Q: What chemical problem does this site pose?

A: The target, a Bacteroidota VapC family toxin from a type II toxin-antitoxin system, presents hydrophobic side chains spread over a helix, strands and loops, with acidic and polar groups alongside. A binder has to cover the greasy parts while accommodating the polar ones. All structures and outcomes here are model predictions, not laboratory measurements.

Q: The target sequence is MNGIDLQAFCDTNIAIYLLSGDEHLAELLQGMDTKLSFITELELLSKPNITPGETVKTKAFINQCTVVDISPAIKKKVIEIRLKMKIKLPDAIIAASAITLGLPIITADKQFEKIPGLSAIIVNR

The starting minibinder, our first reference, is NSKKKEKKRKFSKEEREELRKEFQSMLITALEIVAEKSKGLSNEEYKELIRDYKKLMKLFKKALKSMNEEDVEELRKDFEKFVQKYAQ

What happens with the binder mutations R20F+K54R?

A: The pair underperforms in silico. Position 20, in the first helix, only grazes target M1 with either side chain. In the second helix, arginine keeps K54's hydrogen bond to target Q30 but loses its salt bridge with target E27, so keeping the charge does not preserve the pairing.

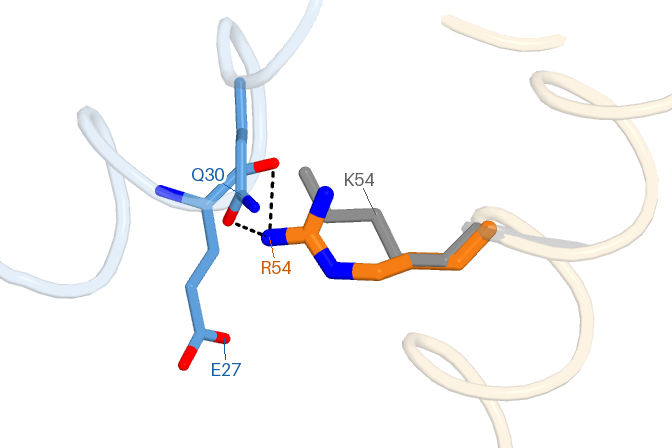
K54R beside target E27 and Q30, with the old side chain gray, the new one orange and target residues blue. Only one of the repeated predictions is pictured each time, with dashes for its possible hydrogen bonds; the text goes by what most predictions agree on, which may be fewer bonds.

Q: And Q24L+M57F, one in each helix?

A: This scores far below the reference. Leucine trades Q24's hydrogen bond to the target G102 backbone for contact with target P104. F57 reaches beyond target L6 to G31 and M32, while binder K61 loses its hydrogen bond to the G31 backbone. The ring may crowd that loop.

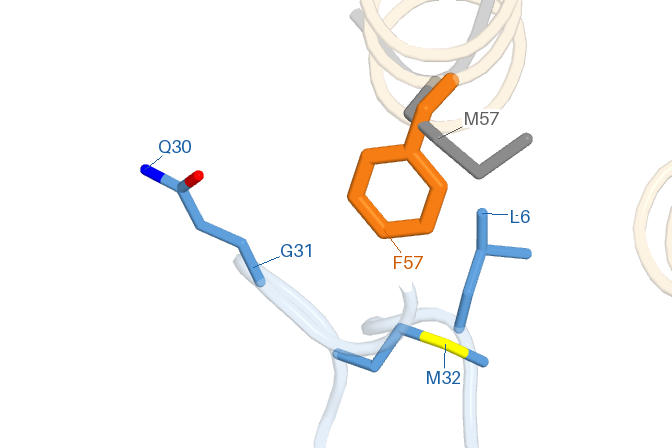
M57F with target L6, Q30, G31 and M32.

Q: What about R20F+E32D?

A: By the model, it is less likely to bind. F20 now rests against target M1, but the shorter aspartate in the first helix barely reaches target I121, which E32 lay against. Lost coverage of that strand is a plausible cost.

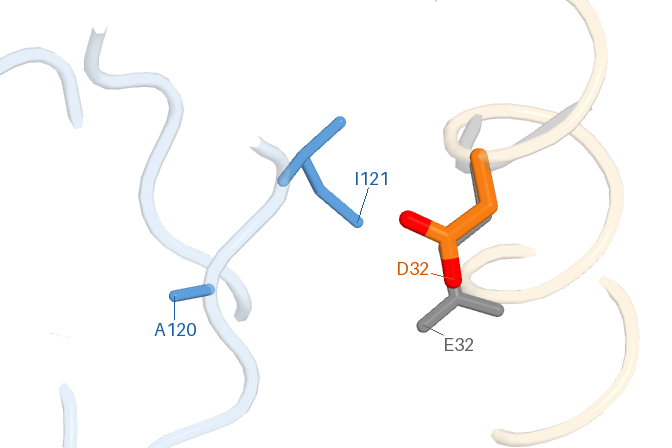
E32D with target A120 and I121.

Q: How does F60M+K61M fare in the second helix?

A: It scores below the reference. Both methionines touch target L6, but M61 cannot form lysine's salt bridge with target D5 or its hydrogen bond to the target G31 backbone. Binder K39 also leaves target N124. Hydrophobic contact apparently does not make up for these losses.

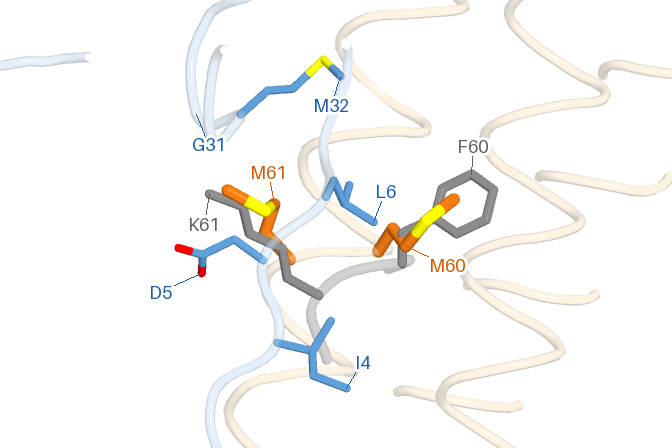
F60M+K61M with target I4, D5, L6, G31 and M32.

Q: What does L27I+A35Q do in the first helix?

A: It underperforms in silico. Where A35 hardly met the target, glutamine hydrogen-bonds to target H24 and touches V123. Isoleucine, however, keeps only target L6 and loses M32, perhaps because branching near the backbone alters its reach.

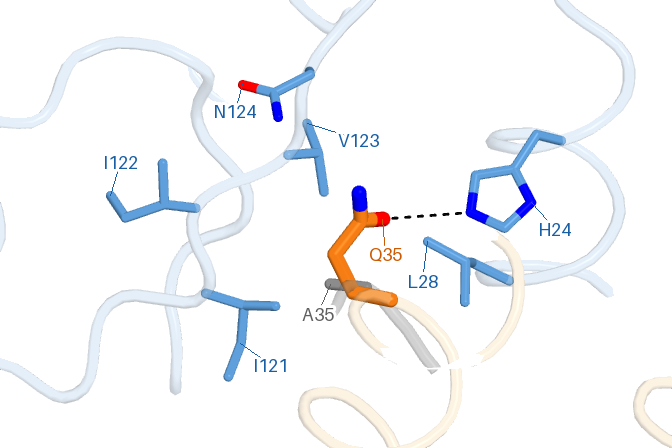
A35Q with target H24, L28, I121 and V123.

Q: And L31P+F60L?

A: The model rates it less likely to bind. L60 still meets target L6, but P31 keeps only target I121, giving up L28. Proline also lacks the backbone NH a helix needs and may distort the first helix. Neighboring contacts shift, and binder E32 ends up near the like charge of target E113.

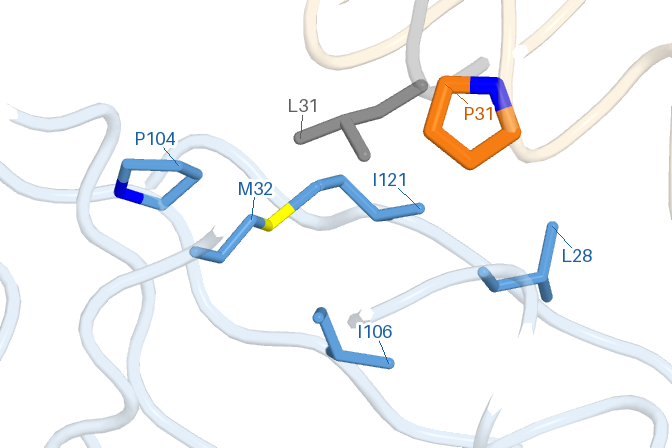
L31P with target L28, M32, I106 and I121.

Q: What comes of V34I+I50R?

A: It falls far below the reference in silico. I34 touches target L28 as valine did. In the second helix, I50 lay against target E27; arginine adds a salt bridge there and a hydrogen bond to target H24, while binder K54 loses its bond to target Q30. These contacts do not readily explain so large a drop.

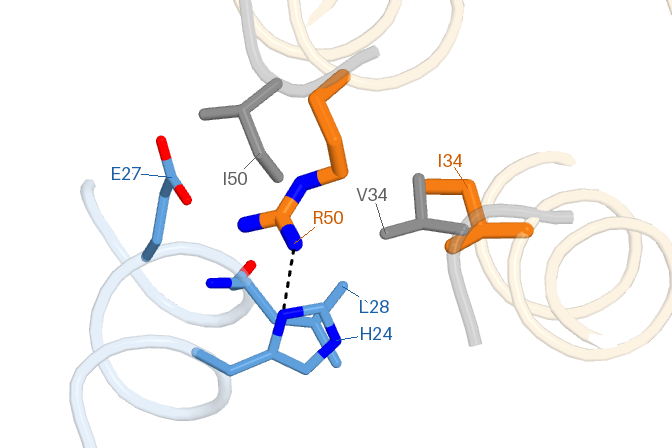
V34I+I50R with target H24, E27 and L28.

Q: How about Y53M+F60E, both in the second helix?

A: It is far less likely to bind, by the model, which cannot place it reliably. Y53 lay against target L28 and hydrogen-bonded to its backbone, a bond methionine cannot supply. Glutamate puts a charge where F60 covered the greasy target L6. Either could be responsible.

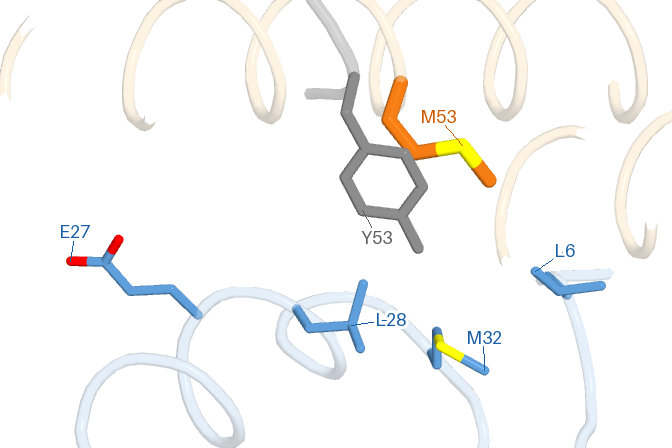
Y53M with target L6, E27, L28 and M32.

Q: What happens with K39N+Y46A?

A: The variant underperforms badly in silico. N39 retains lysine's contact with target N124, but alanine is too short to replace the Y46 ring against target H24. That vacancy in the second helix seems the likelier cause.

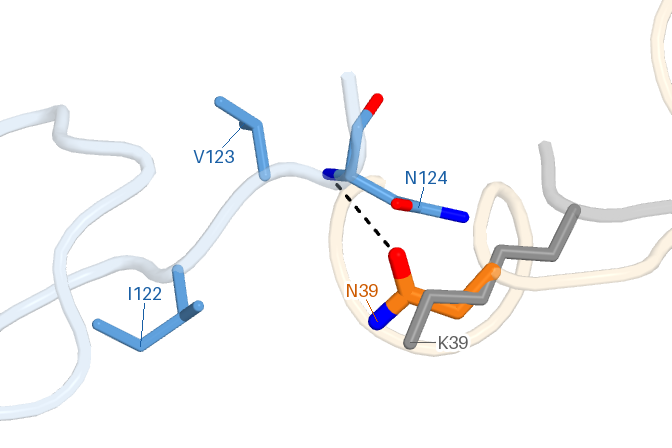
K39N with target I122, V123 and N124.

Q: And Y53F+K54G?

A: It scores far below the reference, with no dependable binding mode. Phenylalanine lacks the hydroxyl that bonded to the target L28 backbone. Glycine removes the side chain serving target E27 and Q30, and may also loosen the helix.

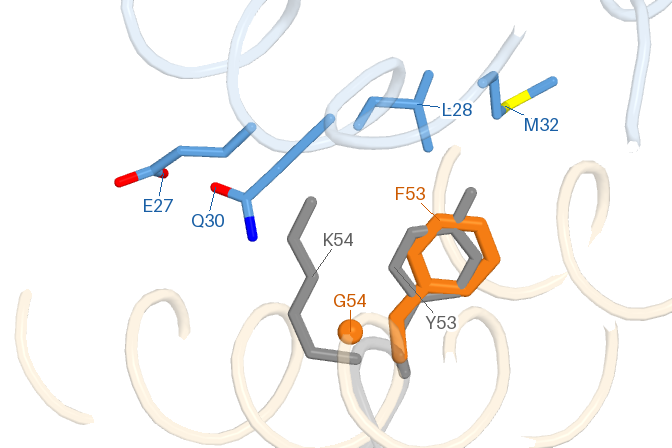
Y53F+K54G with target E27, L28, Q30 and M32.

Q: What does Q24S+L31M do in the first helix?

A: It outperforms the reference in silico and takes its place, so both mutations carry forward. Serine gives up the bond to the target G102 backbone and finds no lasting partner. M31 keeps leucine's contacts with target L28 and I121 and extends to M32 and I106. Its long, flexible chain probably fills this hydrophobic hollow better, though the step does not separate the two mutations.

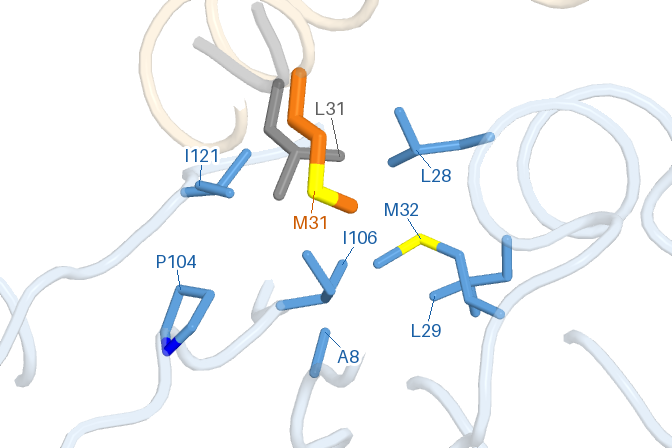
L31M with target L28, M32, I106 and I121.

Q: How does K54D+L64Q compare with that reference?

A: It scores lower. Aspartate replaces the salt bridge to target E27 with a like charge and only brushes target Q30; binder I50 also leaves E27, though binder Y46 now bonds to it. Further along the second helix, Q64 still touches target L6, but is a more polar partner than leucine.

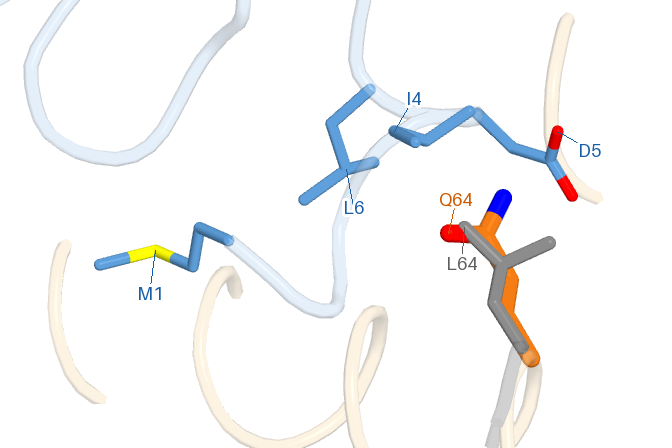
L64Q with target M1, I4, D5 and L6.

Q: What about L27Y+K39R?

A: It scores about level with the reference and is not kept. Tyrosine retains target L6 and M32, adds M1 and P104, and hydrogen-bonds to the target Q7 backbone. R39 meets target N124 as lysine did. There seems to be room for a ring at binder position 27, but the pair brings no predicted gain.

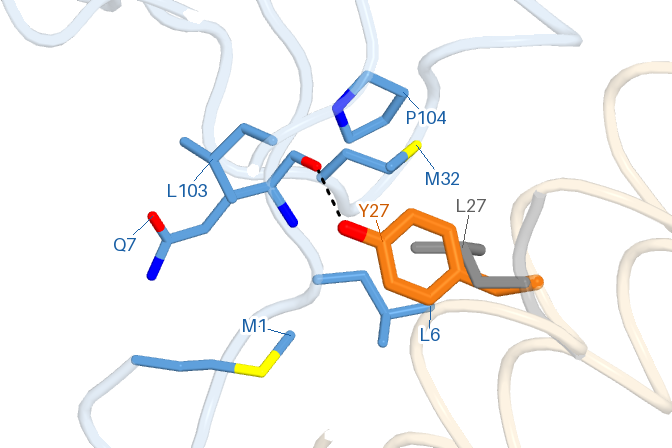
L27Y with target M1, L6, Q7, M32 and P104.

Q: And F60W+K61Y?

A: The model finds it much less likely to bind, and docks it differently. Position 60 moves from target L6 to P104. Y61 still touches L6, but bonds to the backbone of target Q7 instead of G31. The larger rings may not fit the original arrangement.

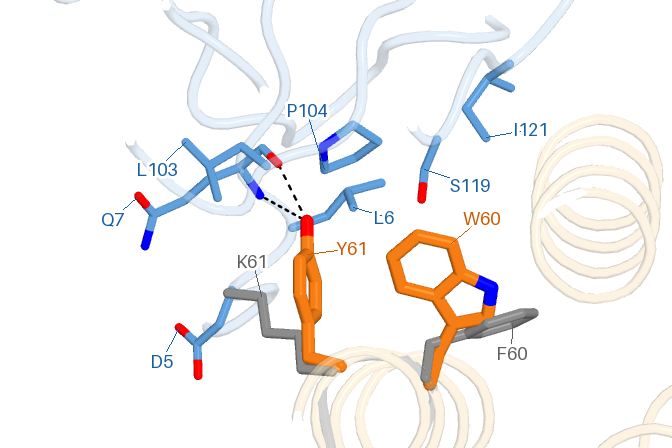
F60W+K61Y with target L6, Q7 and P104, the old binder overlaid on the variant's pose.

Q: What follows from Y46V+K54E?

A: It underperforms by a wide margin in silico, and its placement is uncertain. Valine removes the ring that lay on target H24, while glutamate replaces the positive partner of target E27 with an acid. Both changes plausibly weaken the predicted hold on that target helix.

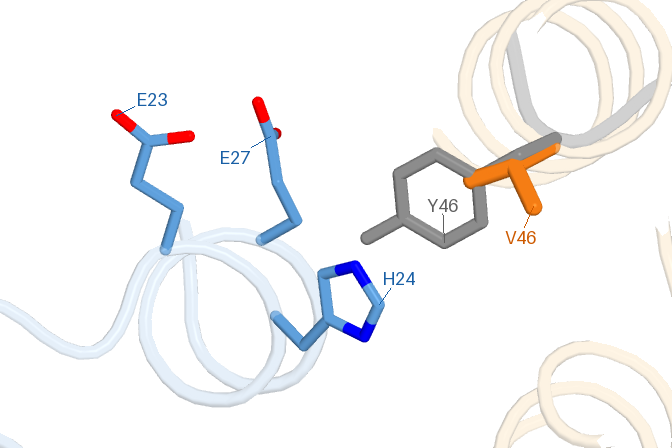
Y46V with target E23, H24 and E27, the variant overlaid on the earlier design's pose.

Q: How does E32I+Y46F do?

A: It scores below the reference. I32 still lies against target I121, and F46 against target H24, so the contacts leave this unexplained. Losing polar groups at partly exposed positions is one possibility.

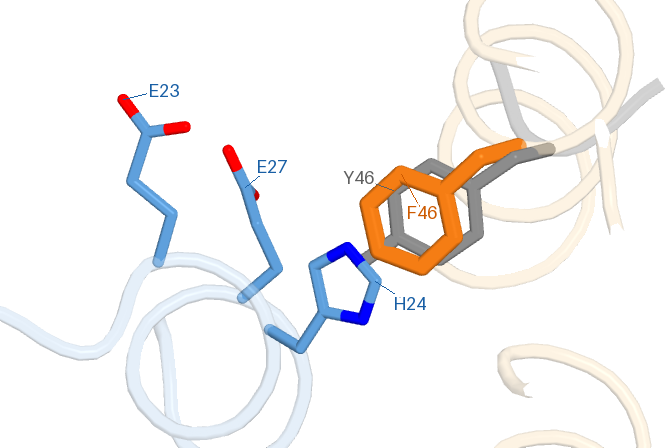
Y46F with target E23, H24 and E27.

Q: And E32R+A35V, in the first helix?

A: By the model, this is more likely to bind, and it becomes the reference. Arginine keeps the contact with target I121 and adds a hydrogen bond to the target A120 backbone. Valine reaches target L28 and V123, filling space that alanine left open. Either or both may account for the gain.

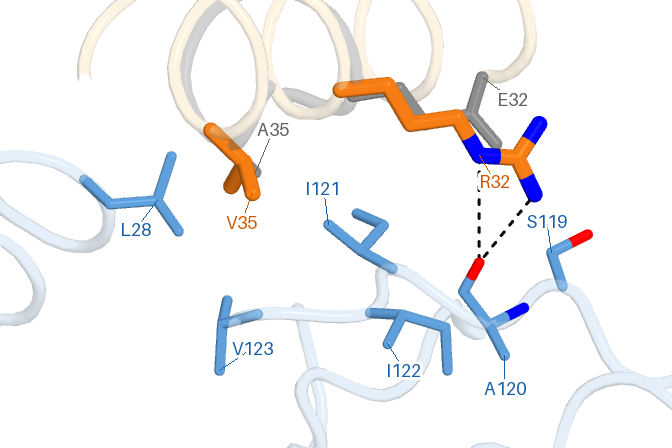
E32R+A35V with target L28, A120, I121 and V123.

Q: What happens with Y46D+K65V in the second helix?

A: It underperforms the new reference in silico. Aspartate hardly reaches target H24, although binder S38 now bonds to that histidine. V65 just skims target I4, where lysine had no stable contact. The missing ring, or an acid near target E27, may be the cost.

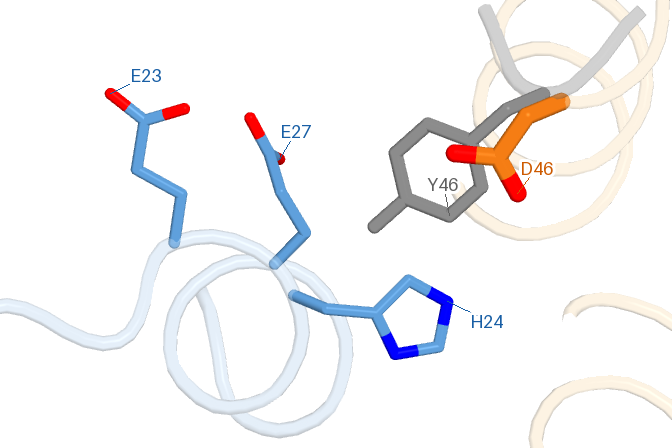
Y46D with target E23, H24 and E27.

Q: Which design comes out best overall?

A: The one carrying Q24S+L31M+E32R+A35V, which scores above the start and has a confidently predicted interface. Its sequence is NSKKKEKKRKFSKEEREELRKEFSSMLITAMRIVVEKSKGLSNEEYKELIRDYKKLMKLFKKALKSMNEEDVEELRKDFEKFVQKYAQ

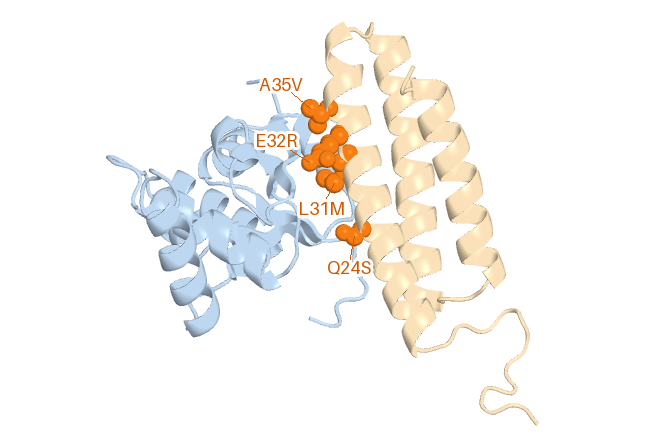
The final complex, with the target pale blue, the binder pale orange and side chains that differ from the start as orange spheres.

Q: What does this target want from a binder?

A: With the caution that every mutation comes paired, the predictions favor a first helix that fills the hydrophobic surface between the target's helix and strands. Binder M31 reaches target L28, M32, I106 and I121, the compact V34 and V35 cover target L28, and binder L27 and I28 meet target L6 and P104. At the edge, binder R32 offers a long side chain that can donate a hydrogen bond to the target A120 backbone.

On the second helix, they favor tyrosine at 46 against target H24 and at 53 against target L28 and its backbone. Binder I50 and K54 give target E27 a nonpolar neighbor and a positive partner. Binder F60 and L64 cover target L6, with K61 bonding to the target G31 backbone.

The predictions argue against proline at binder position 31, small side chains at 46, losing the hydroxyl at 53, acids at 54 or 60, and extra aromatic bulk at 57, 60 and 61. Added contacts alone do not guarantee better predicted binding, especially when existing polar pairings are lost.